The target is a YCII-related domain-containing protein from Orbiliaceae: MAASTFIIVPDHPSAPRLEVRPKHFSKIAAEESNPETASASRTLMGGAYLAEQPRTLDATTWGFEGSALVLELPEGAGEEGAKEWLRTDPYSAGGVWDWEKARIIKFRAGVSNPQDLSAGK

The starting binder is a nanobody, numbered sequentially along its chain: QVQLQESGGGLVQSGGSLRLSCAASRNHDIYILFGWYRQAPGNQRELVASITDDGELNYVDSVKGRFTISRDIAENTVYLQMNSLNPEDTAVYYCKGFFLDGDILESYWGKGTQVTVSS

Structure prediction before any mutation:
């Protein structure tokens, strides 16, 4: 069983998060599309963390502070592999993630009850 | 929800050609990546080719020069042109689409279409 890594990565001040976000999602999709590569990684859960819970559906009002992620990384990747994954993400190149300040945590899920995000659509 | 429907499979002789299509049920959903996959009996499902919303292409080595992935944005349809087919290409072919619904990344599989290449 591959080990999971929990990551909390802050945004830079005034990060252009919504501008870069489509490229970030494209990278996530590309990883998911071909999980058999030697450098394969997979995002098990991901989202933004915020100063307060949103009161509207308008993401420009949400007050983004960073990302919280659970990753499955290749065996042996360790902390350095997680940092490399962060550094090479479009959010880092695009000035969104202050990736050097990330907290990288060895993680093992004990309970998993994922919400169906598409429910009610 | 998005439904994906493959078509264009069938029986073809070695050296022949087929064109697969994958149509999505909702034309206004924004896709960010489509992939064609195949699964031969006794094997795992493997990526064959993919195309992103900005046109970046990826192919596995065994199909380069023979297969071409393309899309028709107006029809919300992705194609796989398969030329110079050989028996090793025999498999069920599936499409998988990745879609962005607001801030949520979703993905869906098609039902699959059989391609059989006779020697």
């Amino acid at each position: 069983m591959a080990a999971s890594t929990f990551i909390i990565v802050p945004d830079h001040p005034s990060a252009p998060r919504l501008e870069v976000r489509p490229k970030h999602f494209s990278k996530i999709a590309a990883e998911e599309s071909n999980p058999e590569t030697a450098s394969a990684s997979r995002t098990l859960m991901g989202g933004a963390y915020l100063a307060e819970q949103p009161r509207t559906l308008d993401a420009t009002t949400w007050g983004f502070e960073g990302s919280a992620l659970v990753l499955e990384l290749p065996e042996g990747a360790g902390e350095e592999g997680a940092k490399e994954w962060l550094r090479t993400d479009p959010y880092s190149a695009g000035g969104v993630w202050d990736w050097e300040k990330a907290r990288i945590i060895k993680f093992r899920a004990g309970v998993s009850n994922p919400q169906d995000l598409s429910a009610g659509k | 929800q998005v439904q994906l429907q493959e078509s264009g499979g069938g029986l073809v002789q070695s050296g022949g050609s087929l064109r697969l299509s994958c149509a999505a049920s909702r034309n206004h959903d924004i896709y960010i990546l489509f992939g064609w996959y195949r699964q031969a009996p006794g094997n795992q499902r493997e990526l064959v080719a993919s195309i992103t919303d900005d046109g970046e292409l990826n192919y596995v080595d065994s199909v380069k020069g023979r297969f071409t992935i393309s899309r028709d944005i107006a029809e919300n349809t992705v194609y796989l042109q398969m030329n110079s087919l050989n028996p090793e290409d025999t498999a069920v072919y599936y499409c998988k689409g990745f879609f962005l619904d607001g801030d949520i990344l979703e993905s869906y599989w098609g039902k699959g279409t059989q391609v059989t290449v006779s020697s």

All structures and outcomes here are computed predictions, not measurements, and real binding may differ.

Q: The first round tries F98K+L100V+D101N+I104F in the binder's CDR3 loop. F98 rests on target A29, E32 and S33, L100 on target F25, and I104 on target L117, while D101 has no steady partner. Is the predicted binder better, worse or equivalent?

A: Far worse, and the starting design remains the baseline. No reliable binding position emerges. Putting a charge in place of F98's ring may be costly, but the four mutations cannot be separated.

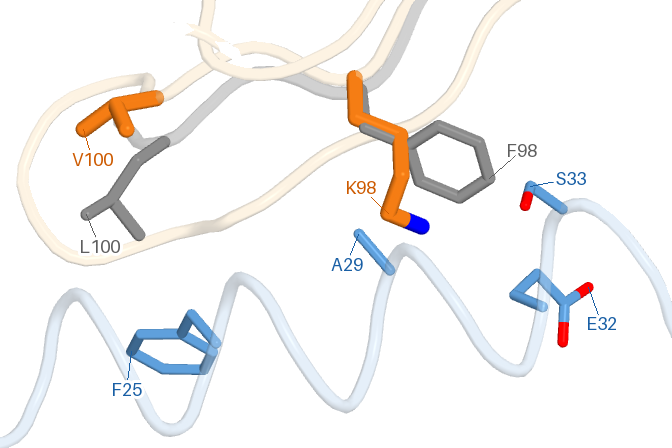
F98K and L100V overlaid on the earlier pose, with old side chains gray, new ones orange, and target F25, A29, E32 and S33 blue. Each close-up shows one of several predicted models, with close polar atoms joined by dashes; only those that persist from model to model count as bonds in the text.

Q: Next comes D53L+I104G+L105M+E106Q. Binder D53 and E106 graze target S26 and S118 respectively, I104 meets target L117, and L105 lies against target F25 and I28. Is predicted binding increased, decreased or unchanged?

A: Decreased. The binder shifts, with L53 reaching target P22, M105 target F25 and A29, and Q106 target K121. Lost packing on target I28, L117 and W62 probably outweighs these gains.

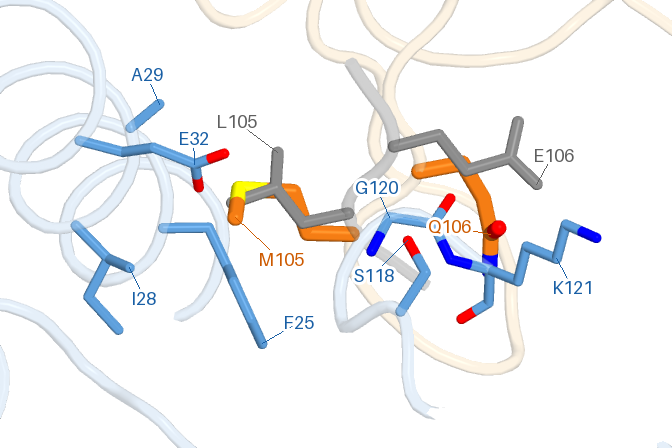
L105M and E106Q near target F25, I28, A29 and K121.

Q: Weaker or stronger in the prediction: I32V+L33F+D53Q+L100F? In CDR1, I32 touches target F25 and S26, and L33 covers target A29, A30 and S33. D53 skims target S26, and L100 meets target F25.

A: Weaker. V32 adds a backbone hydrogen bond to target S26 and F100 reaches target R21, but F98 loses target S33 and L105 loses target I28. The bulkier rings may disturb neighboring packing.

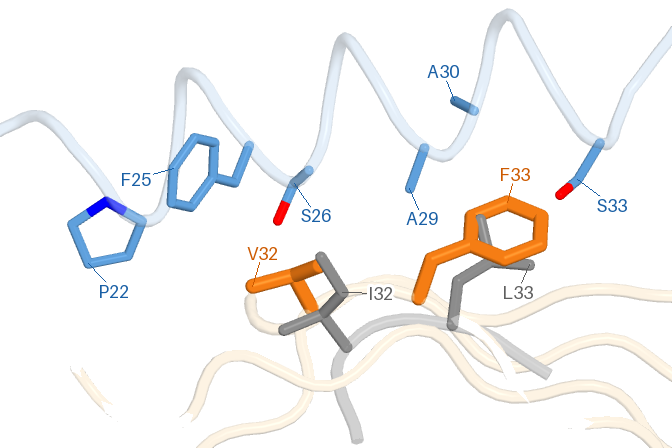
L33F and I32V near target F25, S26, A29 and S33.

Q: Suppose we might order N58K+F98I+I104R+L105I. Binder N58 brushes target N34, while the other three cover target F25, I28, A29, E32, S33 and L117. Should we expect better or worse binding?

A: Much worse, with no dependable placement on the target. Isoleucine may be a poor substitute for F98's flat ring, though that change is not isolated.

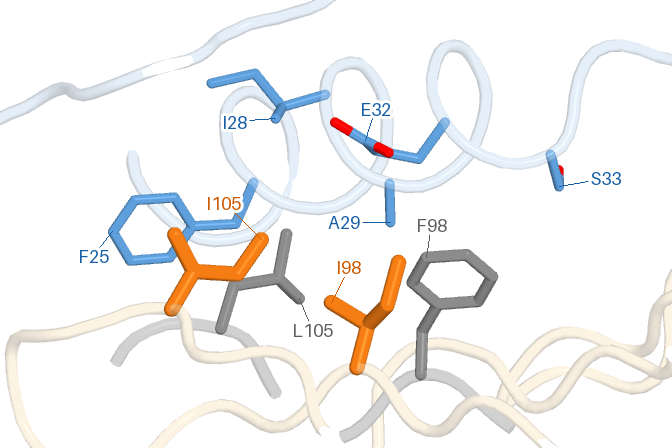
F98I and L105I near target F25, I28, A29 and E32.

Q: True or false: L33Y alone, replacing the leucine on target A29, A30 and S33, strengthens predicted binding.

A: False; modelled binding gets far weaker, and the complex becomes uncertain. With the surrounding binder residues as they are, tyrosine may lack room against this helix.

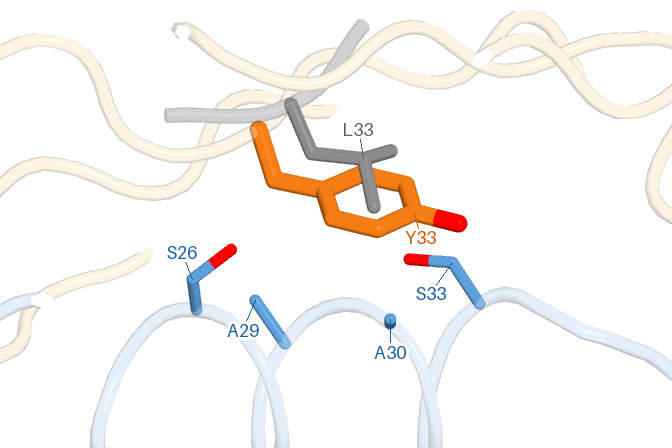
L33Y near target A29, A30 and S33.

Q: D101G changes a binder residue with no consistent target contact. Is the predicted binder better, worse or equivalent?

A: Worse. Glycine makes no steady contact either, so contacts do not explain the result. Its flexibility might loosen CDR3.

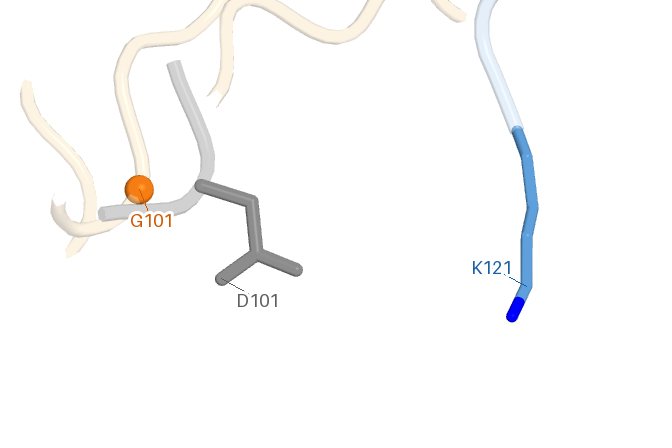
D101G with target K121.

Q: Consider D53W+F98L+G102L+L105F. Binder D53 and G102 lightly touch target S26 and R21, while F98 and L105 cover target F25, I28, A29, E32 and S33. Does computed binding rise, fall or hold?

A: It falls steeply, leaving no trustworthy contacts to read. Enlarging three residues while removing F98's ring may spoil the fit.

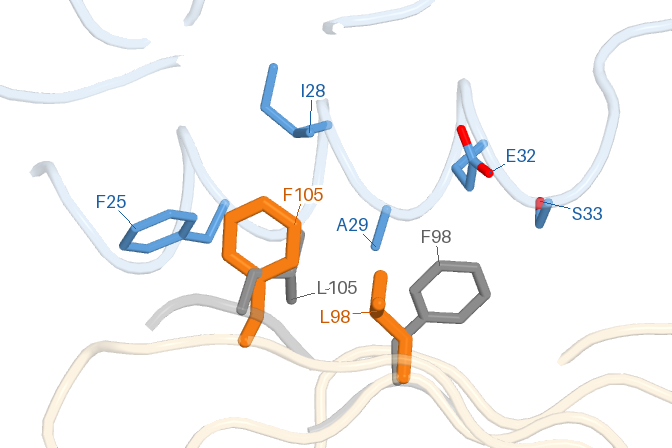
L105F and F98L overlaid on the earlier pose, near target F25, I28, A29 and E32.

Q: Do we expect L33Y+F98Y+L100I to be weaker or stronger? Binder L33 sits on target A29, A30 and S33, F98 on target A29, E32 and S33, and L100 on target F25.

A: Weaker. Y33 and Y98 hydrogen-bond to target S33 and E32 respectively, and I100 adds target P22. However, Y33 misses target A30, and binder L47 leaves target N34. The new bonds may not repay the lost packing.

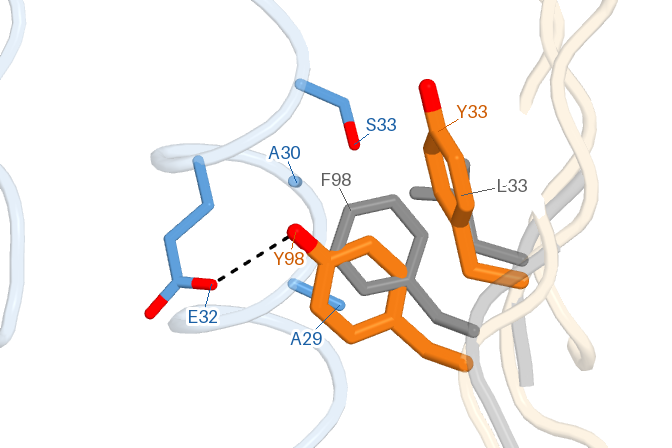
L33Y and F98Y near target A29, E32 and S33.

Q: Would predicted binding justify ordering L33I+F98K+D101G+L105I? Binder L33 and F98 share target A29 and S33, L105 contacts target F25 and I28, and D101 has no regular partner.

A: No, it drops sharply, and the binder finds no convincing position. D101G already hurts alone, and lysine at 98 may add to the damage.

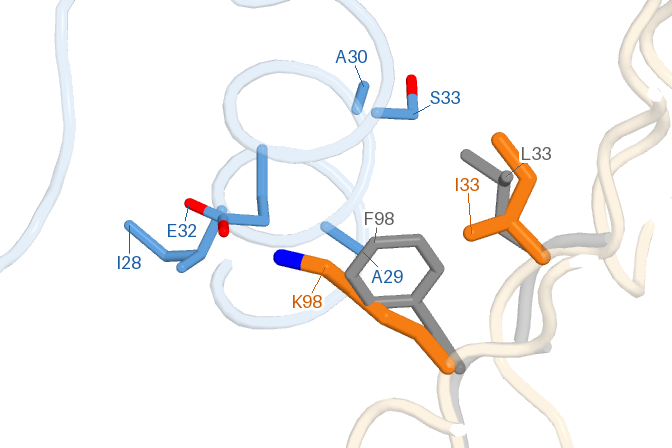
L33I and F98K overlaid on the earlier pose, near target A29, E32 and S33.

Q: True or false: I32L+L33M+D103R+L105A improves modelled binding. Binder I32, L33 and L105 line the target helix between F25 and S33, and D103 leans on target W62.

A: False; it is far weaker, with the interface unresolved. Alanine probably cannot fill L105's space, and the charge reversal at 103 may also matter.

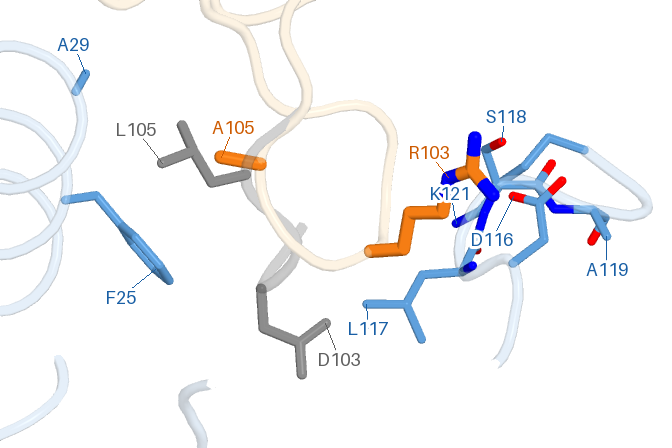
D103R and L105A overlaid on the earlier pose, near target F25, A29 and L117.

Q: Evaluate I32T+L33F+L100F+G102Q. Binder I32 and L100 share target F25, L33 covers target A29, A30 and S33, and G102 grazes target R21. Is the prediction better, worse or equivalent?

A: Far worse, without a credible docking position. Both phenylalanines appear in the milder loss of round three, so polar T32 or larger Q102 may be an extra burden.

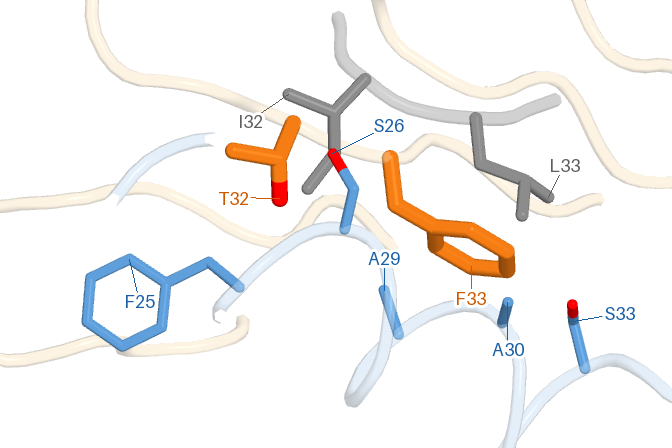
L33F and I32T near target F25, S26, A29 and S33.

Q: Now take F98Y+D101S+I104R. Binder F98 contacts target A29, E32 and S33, I104 contacts target L117, and D101 has no stable contact. Is expected binding increased, decreased or unchanged?

A: About unchanged, so the baseline stays. Y98 keeps target A29 and E32, S101 remains unengaged, and R104 just reaches target Q115. Tyrosine plausibly preserves enough of the ring's packing here.

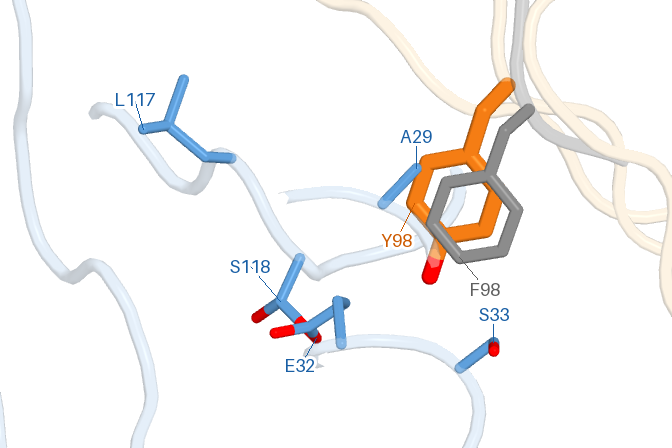
F98Y near target A29, E32 and S33.

Q: Weaker or stronger, as modelled: T52D+L100V+D103N+I104R? Binder T52 in CDR2 has no steady partner, while L100, D103 and I104 touch target F25, W62 and L117 respectively.

A: Stronger, and all four mutations enter the baseline. V100 keeps target F25, N103 keeps target W62 while packing against and hydrogen-bonding to target R21, and R104 hydrogen-bonds to target S118. D52 stays unengaged. The new polar contacts probably help, but no single mutation can claim the gain.

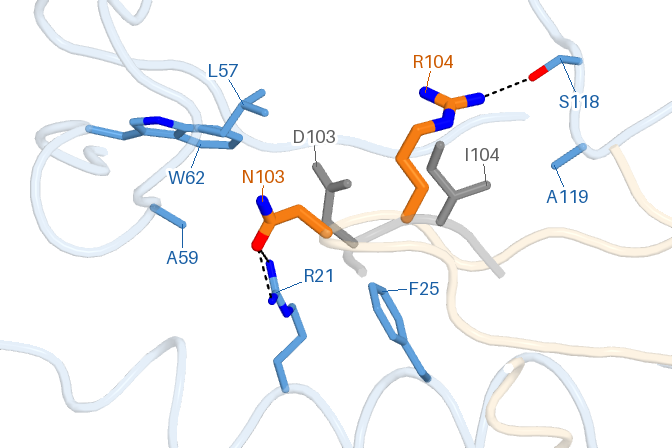
D103N and I104R near target R21, W62 and S118.

Q: The next candidate to order is D29I+F98Y+N103D. Binder D29 has no lasting contact, F98 lies on target A29 and E32, and N103 holds target R21 and W62. Is predicted binding better or worse than the new baseline?

A: Worse. The binder moves, and although Y98 adds target S33, D103 loses target R21, I32 loses target A29, and L33 loses target S33. These losses may explain the drop. Notice that an acid near an arginine does not guarantee a salt bridge.

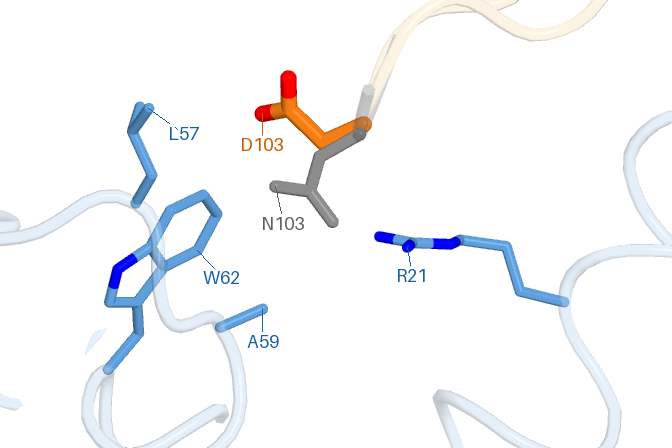
N103D near target R21 and W62.

Q: True or false: N58D+F98L+L105E+E106D strengthens computed binding. Binder N58 skims target P35, F98 covers target A29 and E32, L105 covers target F25 and I28, and E106 has no firm contact.

A: False; it weakens greatly, and no clear bound arrangement remains. A likely contributor is glutamate at 105, which brings a charge to a hydrophobic patch.

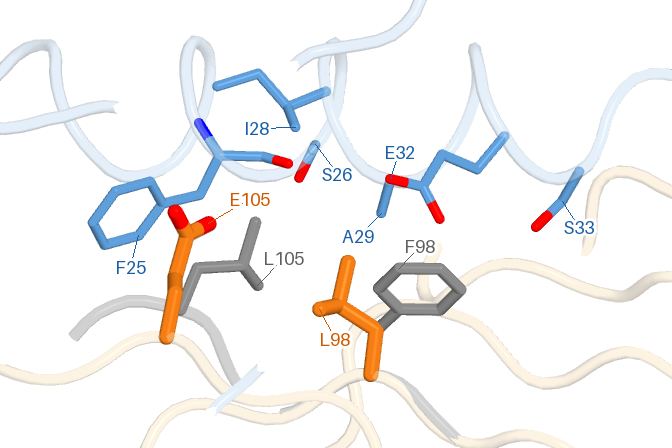
L105E and F98L overlaid on the earlier pose, near target F25, I28, A29 and E32.

Q: Evaluate S50D+F98Y+R104E+S107Q. Binder S50 hydrogen-bonds to the backbone of target S33, F98 meets target A29 and E32, R104 bonds to target S118, and S107 lacks a steady partner. Is the predicted binder better, worse or equivalent?

A: Much worse, and its placement is unreliable. F98Y is tolerated in round twelve, so suspicion falls on the two acids that replace hydrogen-bonding residues.

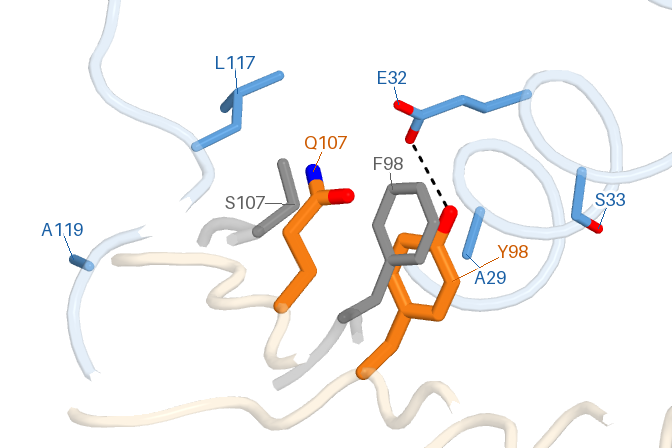
F98Y and S107Q near target A29, E32, S33 and L117.

Q: V100T alters only the binder valine resting on target F25. Is modelled binding increased, decreased or unchanged?

A: Decreased. T100 hardly reaches that ring. Binder G102 and N103 gain backbone hydrogen bonds to target R21, but N103 stops packing on target R21 and W62. Threonine is about valine's size, so its polarity is the likely problem.

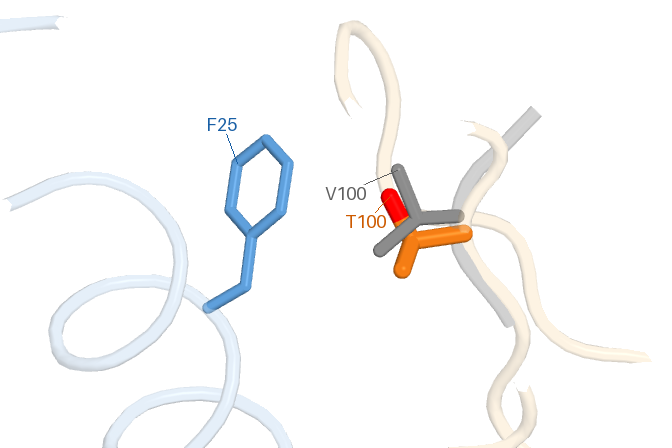
V100T near target F25.

Q: Is I32V+L33Y+D53V predicted to be weaker or stronger? In this baseline, I32 touches target F25 and A29, L33 covers target A29, A30 and S33, and D53 has no consistent contact.

A: Stronger, and all three mutations carry forward. The binder repositions, with V32 against target P22, F25 and S26, and V53 against target P22, K23 and S26. Both valines make backbone hydrogen bonds to target S26. G102 gains one to target R21, though N103 no longer packs there. Y33 keeps leucine's partners. L33Y alone is very harmful in the starting design, so the changed surroundings and shifted position may be what accommodate it.

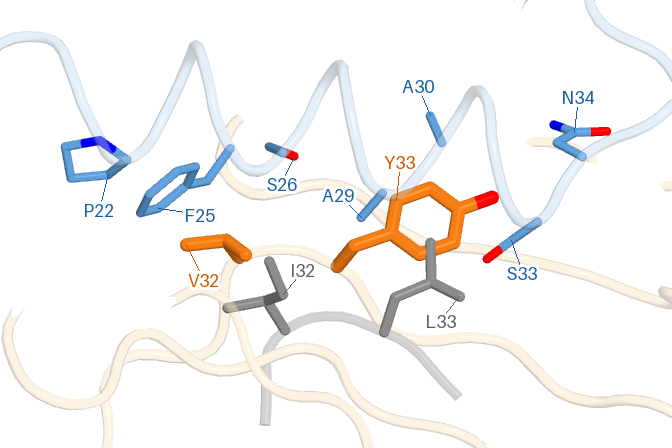
L33Y and I32V near target P22, F25, S26, A29 and S33.

Q: Would you order I30E, which replaces a CDR1 isoleucine with no steady target contact? Is expected binding better or worse?

A: Better, and it joins the baseline. E30 has no steady contact either, and binder L47 loses target P35, so the contacts offer no explanation. Glutamate may simply suit a position facing water.

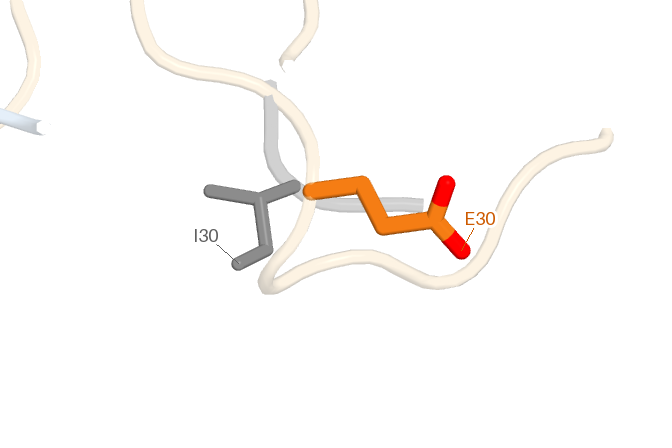
I30E, with no target residue close enough to be drawn.

The best design overall, predicted to bind far better than the start and with a confidently modelled interface, carries I30E+I32V+L33Y+T52D+D53V+L100V+D103N+I104R: QVQLQESGGGLVQSGGSLRLSCAASRNHDEYVYFGWYRQAPGNQRELVASIDVDGELNYVDSVKGRFTISRDIAENTVYLQMNSLNPEDTAVYYCKGFFVDGNRLESYWGKGTQVTVSS

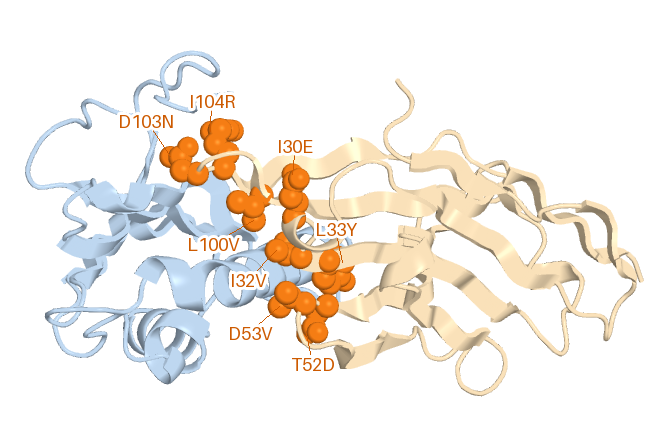
The final complex, with the target pale blue, the binder pale orange, and side chains that differ from the start as orange spheres.

What, then, does this target want? The predictions favor close, largely nonpolar packing along its helix from R21 to S33. That means an aromatic ring at binder 98 over target A29 and E32, leucine at 105 against target F25 and I28, and an aliphatic side chain at 100 on target F25. Compact valines at binder 32 and 53 fit around target P22 and S26, and in their company Y33 fits over target A29, A30 and S33.

Polar contacts surround this core. Binder K96 and D54 form salt bridges with target E32 and K23 respectively. Y37 hydrogen-bonds to target S33, G102 through its backbone to target R21, and R104 to the backbone of target K121, while neutral N103 rests on target W62.

The predictions disfavor threonine at binder 100, glycine at 101, and tyrosine at 33 without supporting changes. Every variant that removes the ring at 98 or replaces L105 also fares worse, although those mutations always come with others.